# Fitting a minibinder to ribosomal protein uL5

The site on large ribosomal subunit protein uL5 poses a problem of mixed chemistry. Its strands and loops expose hydrocarbon side chains, charged groups and backbone atoms close together, so a binder must cover the oily patches while finding partners for any polar groups it takes out of water.

Target sequence: MAKNLRKEFKTKIAKDLMSTLGYKNQLEVPMLKKIVVNMGMGEAMSDSKYLDSGLNDMKTITGQKPLITRAKKSIATYKIREGGPVGCIVTLRGQRMYDFFSKLVNLVLPRLRDFKGVSPKSFDGRGSYNLGLKEQIVFPEIKYDKVDNVRGMDIAIVTTARTNKEGLELLKALGMPFRK

Starting binder, 71 residues: DEIEEFSAEGVLEAEDEEGEKYYVLLFKNKKGKKLRRIVFEEQAKKIMKEGAENYKVLFDKKEASYKIVKK

Predicted structure:
């Protein structure tokens, strides 16, 4: 049975958080703002098929067309030229954001080998959270035998929380499996 | 083996096709494989000011998390 996390947040989770955090107005409760998914493609400058493959993987994983990220200045040791592609990025909002979050916490993270829970200390000081995945193949949409390259992904969960404590409580309430 | 260590090499300013700005940390493992991740602006500027050679990156696969620490 598929759960609608966005609806569950609005109807139940936000109210529970309001009580837990001591707020009187539901508009004061922290919520997810956006999820930024980044896939770095260091070889994209040398072969356009790697760029196209990474864009396709990202579109498959997120359900949204990615944007190419381009360097603002050259970095010779990385063979990066100003304006050259360095990766791709998707910014998820609204229903797609919640669907991705639910997939991440219910399907992706449990499939990681030796996973013990995400670190409660990976907040940025303002209640937003960073998570790194080393292999895109952990996503169920990616067929292992059809993968051309293993690519890492970086997931920034941006929230309206004002403190790391608020962010932690929000993500716990949404189902994030934090390490004890 | 639970914690993988990387050398931080720099922070790259990048933007997407819609003009939004991003900060990307460049780092590599001991075998020279190059990786990148988005970092928040405050941390990016600190690394740029102090020099990336003074930082390392730790990945704990049991927590699926990266930490950027000063050497």
């Amino acid at each position: 049975m598929a759960k609608n996390l966005r609806k569950e947040f609005k109807t139940k989770i936000a109210k529970d958080l309001m009580s837990t955090l001591g707020y009187k107005n539901q508009l004061e409760v922290p919520m997810l703002k956006k999820i930024v998914v980044n896939m770095g493609m260091g070889e994209a400058m040398s072969d356009s098929k790697y760029l196209d493959s990474g864009l396709n993987d990202m579109k498959t994983i997120t359900g949204q067309k990615p944007l190419i990220t381009r360097a603002k200045k050259s970095i010779a040791t990385y063979k990066i030229r100003e304006g050259g592609p360095v990766g791709c990025i998707v910014t998820l909002r609204g229903q797609r954001m919640y669907d991705f979050f639910s997939k991440l916490v219910n399907l992706v993270l449990p499939r990681l080998r030796d996973f013990k829970g995400v670190s409660p200390k990976s907040f940025d000081g303002r209640g937003s959270y960073n998570l790194g995945l080393k292999e895109q193949i952990v996503f169920p949409e990616i067929k292992y035998d059809k993968v051309d390259n293993v690519r890492g992904m970086d997931i920034a969960i941006v929230t309206t929380a004002r403190t790391n404590k608020e962010g932690l409580e929000l993500l716990k309430a949404l189902g994030m499996p934090f390490r004890k | 083996d639970e914690i993988e260590e990387f050398s931080a090499e720099g922070v790259l300013e990048a933007e997407d096709e819609e003009g939004e700005k991003y900060y990307v940390l460049l780092f590599k493992n001991k075998k020279g494989k190059k990786l990148r991740r988005i970092v928040f602006e405050e941390q990016a500027k600190k690394i740029m000011k102090e020099g990336a050679e003074n930082y390392k990156v730790l990945f704990d696969k049991k927590e699926a998390s990266y930490k950027i620490v000063k050497k």

All structures here are computed, and each outcome rests on a model's assessment of the interface rather than on a measurement. Each mutant is compared with the reference, the best design so far.

## L to I at position 26

Binder L26, in the second strand, rests against target Y78. The prediction for isoleucine is probably no real difference in affinity. I26 still meets target Y78, suggesting that either hydrocarbon shape serves. The reference is unchanged.

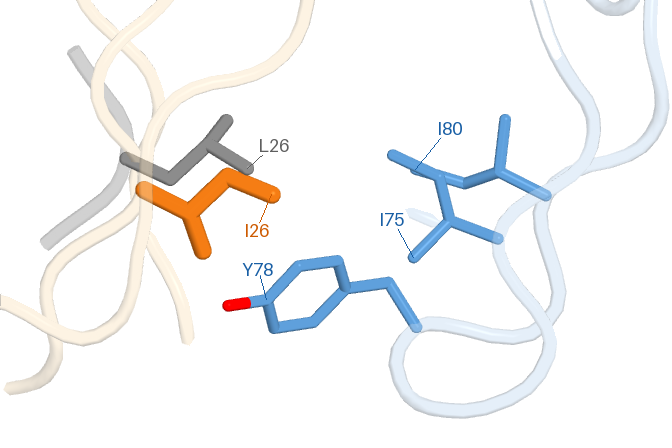
L to I at position 26 near target I75, Y78 and I80, with the old side chain gray, the new one orange and target residues blue. In every panel, a dashed line is a polar contact in that particular model; the text follows the consensus of the predictions, so the two can differ.

## E to K at position 15 and E to D at position 63

Binder E15 pairs its backbone with target R70, while binder E63 touches target V118 and S119 and forms a salt bridge with R179. These replacements are expected to weaken binding. The model cannot place the mutant reliably, so contacts offer no explanation, and the pair is dropped.

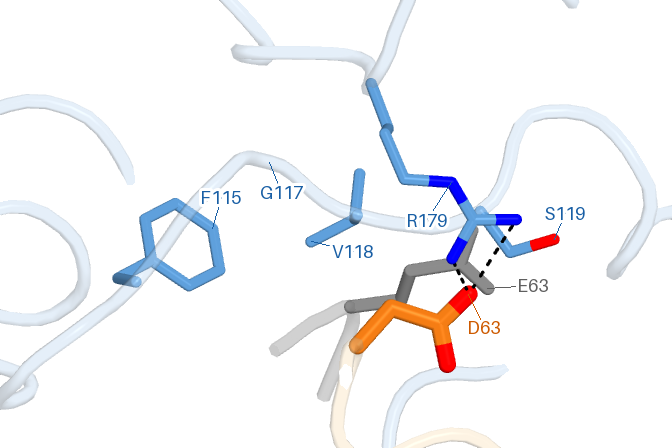
E to D at position 63, with target V118, S119 and R179.

## Y to W at position 22

Binder Y22, in the second strand, lies against target I89. With tryptophan, the binder is predicted to hold the target about as well as the reference, which stays. The larger ring also reaches target V36 and T69, but losses elsewhere may offset this.

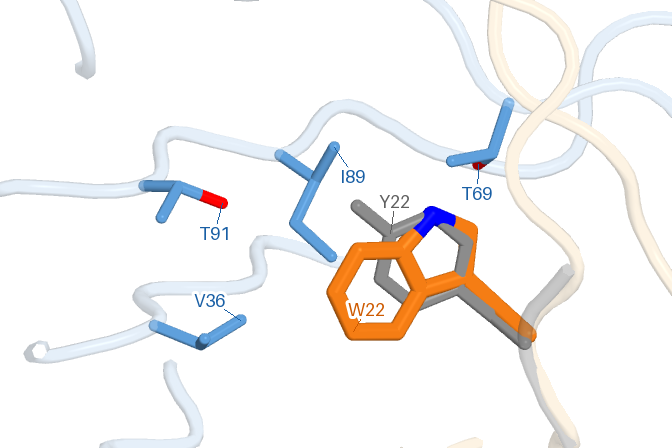
Y to W at position 22, with target V36, T69, I89 and T91.

## A to Y at position 14 and E to L at position 63

Binder A14 only grazes target R70, A71, K72 and V86, and binder E63 pairs with target R179. The computed effect is reduced binding, so neither replacement is kept. Y14 reaches target T69 and I89, but its neighbors lose their backbone bonds to target R70 and K72, and L63 cannot form a salt bridge. Either loss could be responsible.

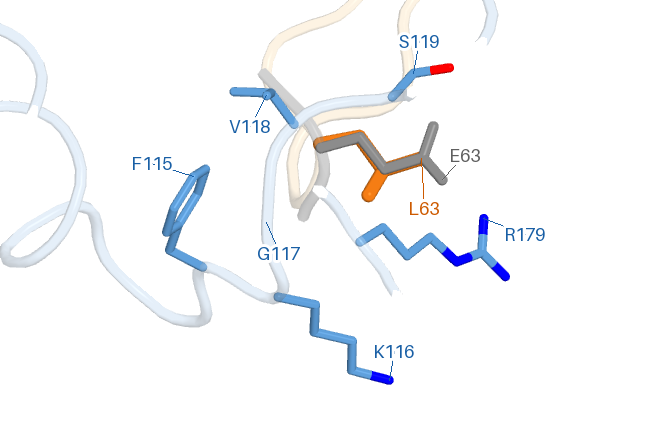
E to L at position 63, with target V118, S119 and R179.

## K to I at position 62 and S to D at position 65

Binder K62, in a loop, makes backbone bonds to target K116 and G117, while binder S65 brushes target S119 and S122. The predicted binding outlook is likely negative, and the pair is discarded. D65 gains a hydrogen bond to target S122, which perhaps fails to repay the loss of the backbone bonds at I62.

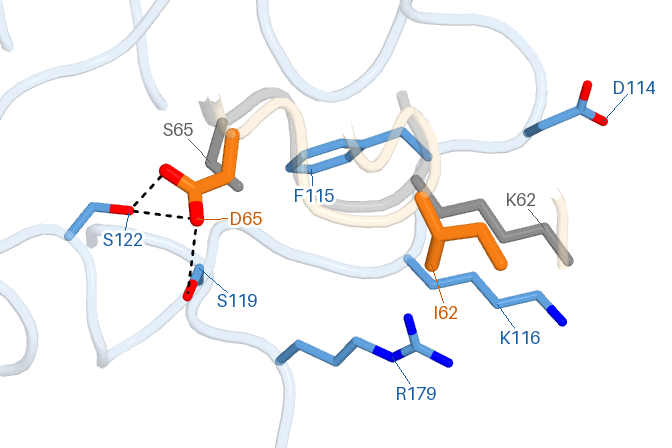
K to I at position 62 and S to D at position 65, with target K116, S119 and S122.

## E to N at position 42

Binder E42, in the helix, makes only slight contact with target R126. The mutant is modelled as an improved binder and becomes the reference. N42 hydrogen bonds to the backbone of target D124. A neutral amide probably suits this spot because it can donate a hydrogen bond without repelling the aspartate.

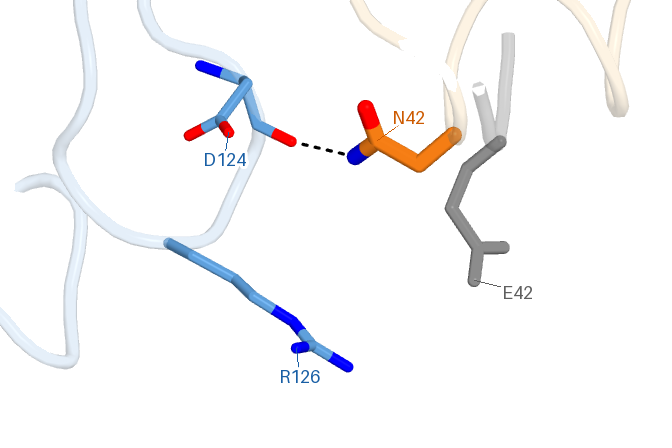
E to N at position 42, with target D124 and R126.

## E to K at position 15 and L to I at position 26

Binder E15 bonds to the backbone of target R70, and binder L26 touches target I75 and Y78. The prediction is probably a large loss in affinity, so the reference stands. K15 keeps the backbone bond but lies against target K72. Repulsion between the lysines is a plausible cause, since I26 alone makes little difference in the starting design.

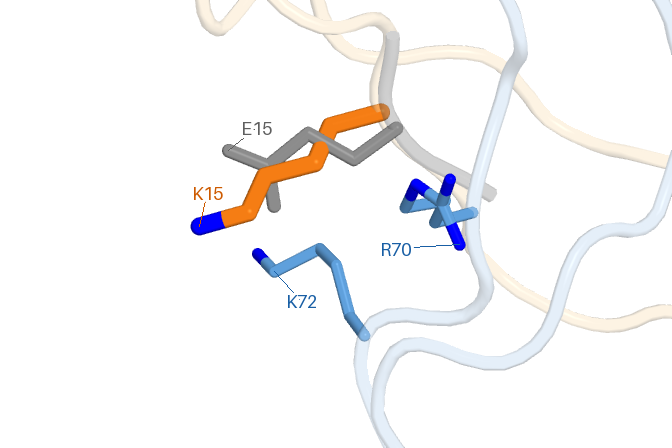
E to K at position 15, with target R70 and K72.

## Y to I at position 22

The ring of binder Y22 now covers target T69 and I89. Introducing isoleucine is expected to make binding much weaker, and tyrosine stays. I22 scarcely reaches either residue. Given the earlier tolerance of tryptophan, this position appears to need the reach of an aromatic ring.

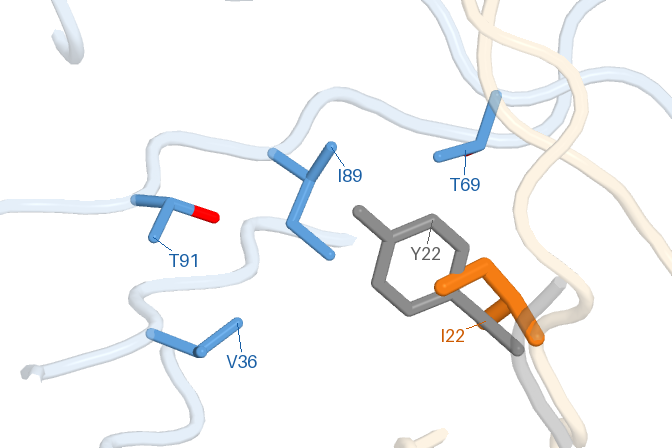
Y to I at position 22, with target V36, T69, I89 and T91.

## L to I at position 12 and R to N at position 37

Binder L12 sits among target A71, I75 and I80, and binder R37 forms a salt bridge with target D154. This mutant is predicted to bind more tightly and becomes the reference. I12 touches target I75 and Y78, N37 stays against target D154 without the charge pair, and the backbone of binder R36 gains a bond to target N38. The salt bridge seems dispensable, though neither replacement can be credited alone.

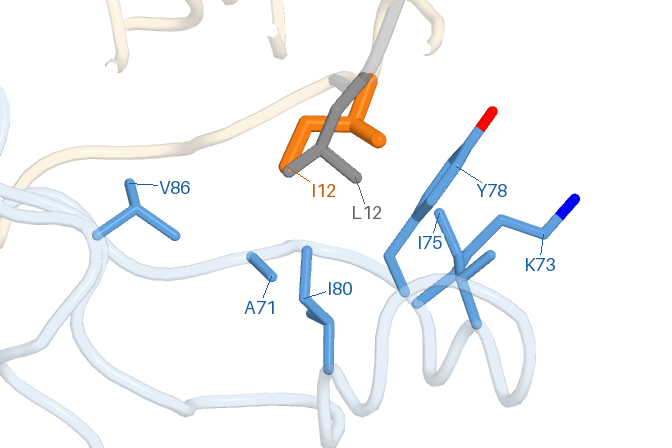
L to I at position 12, with target A71, I75, Y78 and I80.

## K to E at position 67

Binder K67, in the last strand, just skims target S119. Computed binding after the charge reversal is comparable to that of the reference, which is retained. E67 only grazes target K121, so the position is probably too peripheral for charge to matter much.

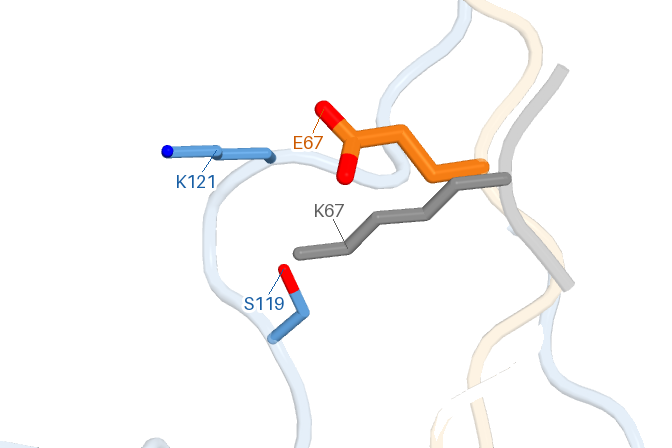
K to E at position 67, with target S119 and K121.

## E to L at position 17 and F to Y at position 40

Both positions lie in binder loops. E17 touches target L67 and I68, while F40 nestles among target D124, S128, Y129, N130 and A156. The predicted outlook is likely very negative, and the pair is dropped. L17 hardly meets the target, Y40 retains only target D124 and N130, and binder N42 loses its hydrogen bond. The added hydroxyl may fit poorly, but the loss at position 17 could matter too.

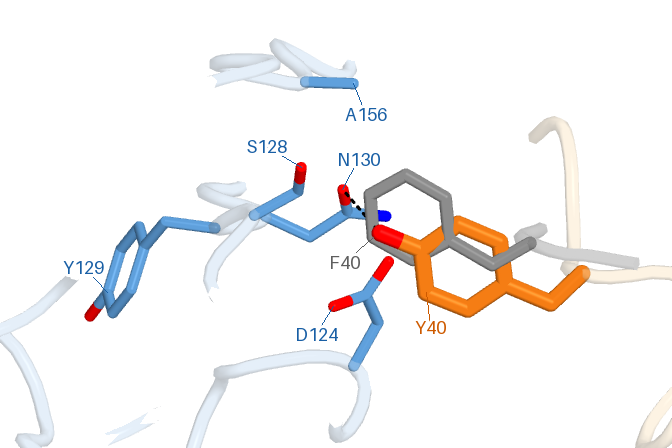
F to Y at position 40, with target D124, S128, Y129, N130 and A156.

## E to W at position 13 and A to L at position 64

Binder E13 holds target K72 by backbone bonding and a salt bridge. Binder A64 touches target F115 and pairs with the backbone of G132. The mutant is modelled as a severely compromised binder and is discarded. L64 reaches target L112 and L131, but W13 forfeits the salt bridge, and binder D60 and K62 lose polar links. Added hydrophobic bulk apparently cannot make up for these losses.

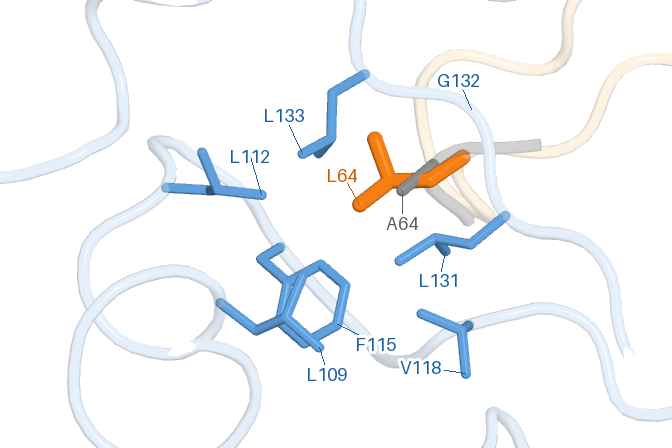
A to L at position 64, with target L112, F115, L131 and G132.

## D to T at position 16

Binder D16 ends the first strand against target L67. The prediction for threonine is probably no real change in affinity, and the reference stays. T16 touches the same leucine, suggesting that either short side chain will do.

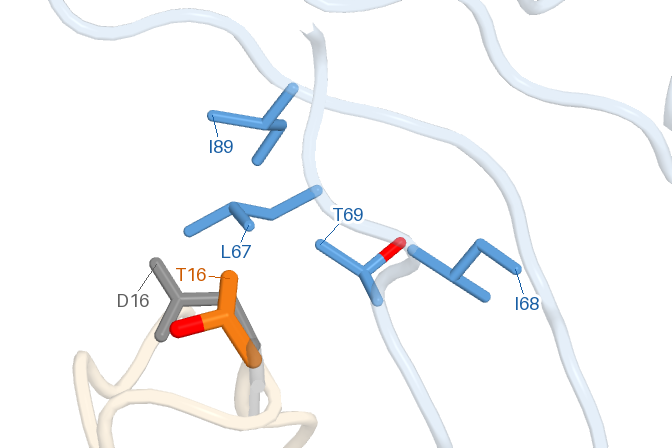
D to T at position 16, with target L67, I68, T69 and I89.

## D to T at position 16, M to A at position 48 and K to E at position 67

Binder D16 touches target L67, binder M48 in the helix has no stable target contact, and binder K67 skims target S119. Together the replacements are expected to tighten binding, and all three enter the reference.

A48 meets target I75 and A76, and binder V11 gains backbone bonds to both. The smaller side chain may let this stretch of the target settle against the first strand. The other two replacements are each neutral alone, which points toward alanine, although a joint effect remains possible.

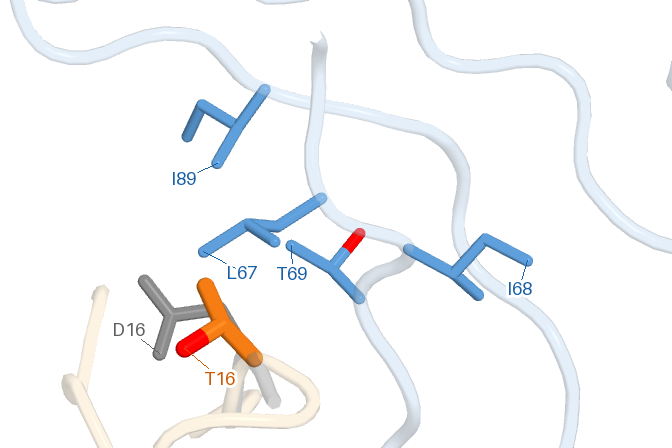
D to T at position 16, with target L67, I68, T69 and I89.

## T to D at position 16 and Y to F at position 66

Binder T16 touches target L67, and binder Y66, in the last strand, lies over target G132. The mutant is predicted to bind more tightly and becomes the reference. The restored D16 keeps the leucine contact, while F66 spreads across target N130, L131 and G132. Losing the hydroxyl plausibly lets the ring seat better, though this replacement is never tested alone.

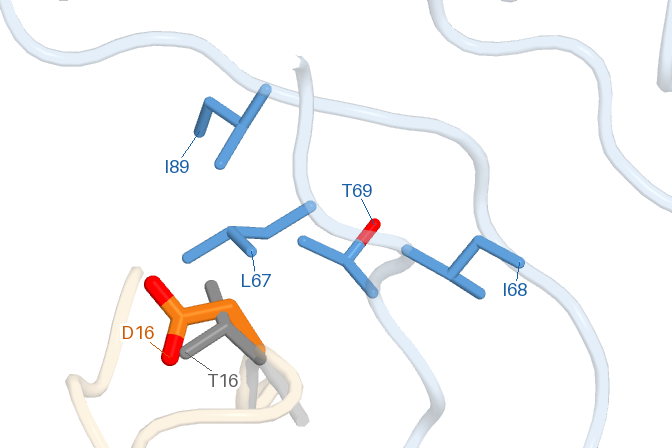
T to D at position 16, with target L67, I68, T69 and I89.

## F to N at position 40

Binder F40 occupies the patch formed by target D124, S128, Y129, N130 and A156. The computed effect of asparagine is reduced binding, so phenylalanine remains. N40 finds no lasting contact, probably because a small polar amide cannot cover the surface that the ring does.

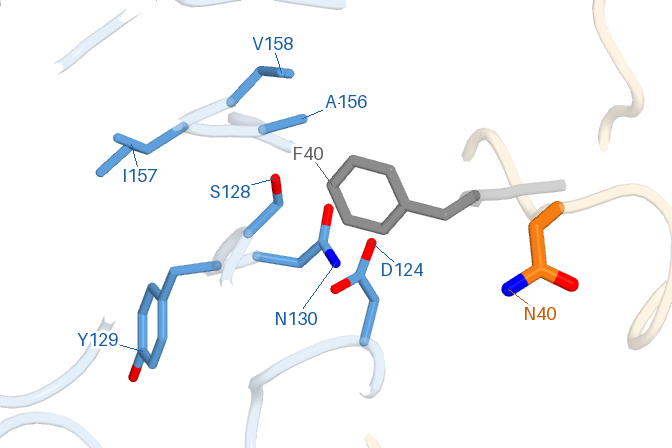
F to N at position 40, with target D124, S128, Y129, N130 and A156.

## N to G at position 37 and A to R at position 44

Binder N37 rests on target D154, and binder A44, in the helix, lightly touches target I75. The predicted outlook is likely very negative, and neither replacement is kept. The binder shifts, G37 nearly loses target D154, R44 finds no steady partner, and binder V11 loses its backbone bonds to the target. Glycine may loosen the third strand, or arginine may crowd the approach of target I75.

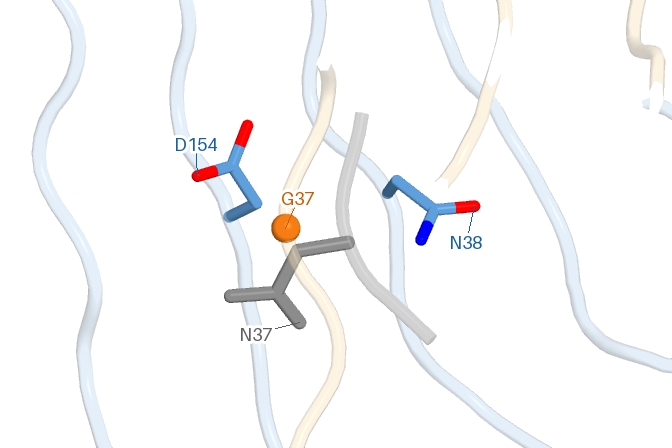
N to G at position 37, with target N38 and D154.

## E to V at position 18 and Y to Q at position 23

Binder E18, in a loop, touches target L67, and binder Y23 leans on target I75. The mutant is modelled as a compromised binder and is set aside. V18 keeps its contact, but Q23 has no stable one, and binder V11 again loses its backbone pairing. The tyrosine may help hold target I75 in place, though the two effects are not separated.

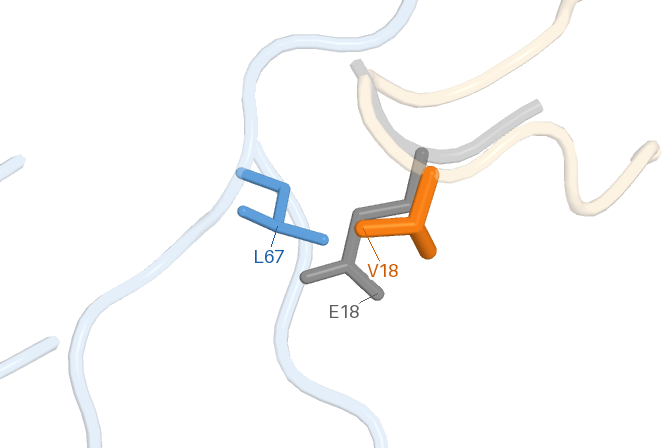
E to V at position 18, with target L67.

## The resulting design

The best design, predicted to bind far better than the start, comes from the mutant combining T to D at position 16 with Y to F at position 66. It differs from the start by I12, N37, N42, A48, F66 and E67.

Final binder: DEIEEFSAEGVIEAEDEEGEKYYVLLFKNKKGKKLRNIVFENQAKKIAKEGAENYKVLFDKKEASFEIVKK

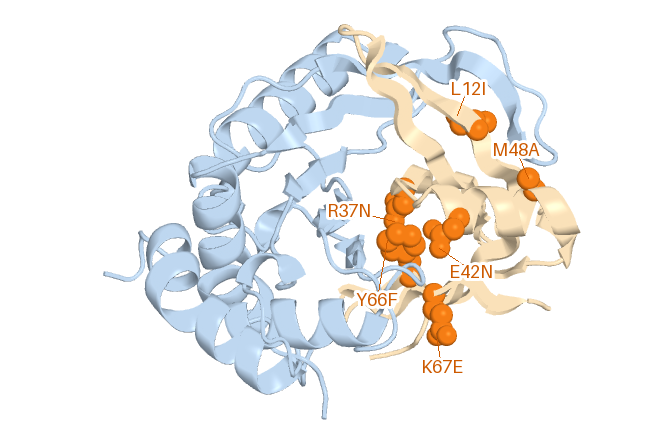
The final complex, with the target pale blue, the binder pale orange and side chains that differ from the start as orange spheres.

## What uL5 asks of a binder

The predictions favor backbone pairing on both sides of the site: binder V11, E13, E15 and E17 along target I68 to A76, and binder A64 against target G132. Between them they favor aromatic rings, with tyrosine or tryptophan at binder position 22 over target I89, and phenylalanine at 40 and probably 66 around target N130. Binder position 42 does better with asparagine than glutamate beside target D124.

Combined replacements give less certain support for acids at binder positions 13, 15 and 63, facing target K73, K72 and R179, and for tyrosine at 23 and alanine at 44 and 48, near target I75. Binder I12 and N37 are favored as a pair, while positions 16, 26 and 67 tolerate the alternatives tried.

The predictions argue against removing the rings at binder positions 22 and 40, placing lysine beside target K72, or adding bulk at the expense of backbone bonds and salt bridges.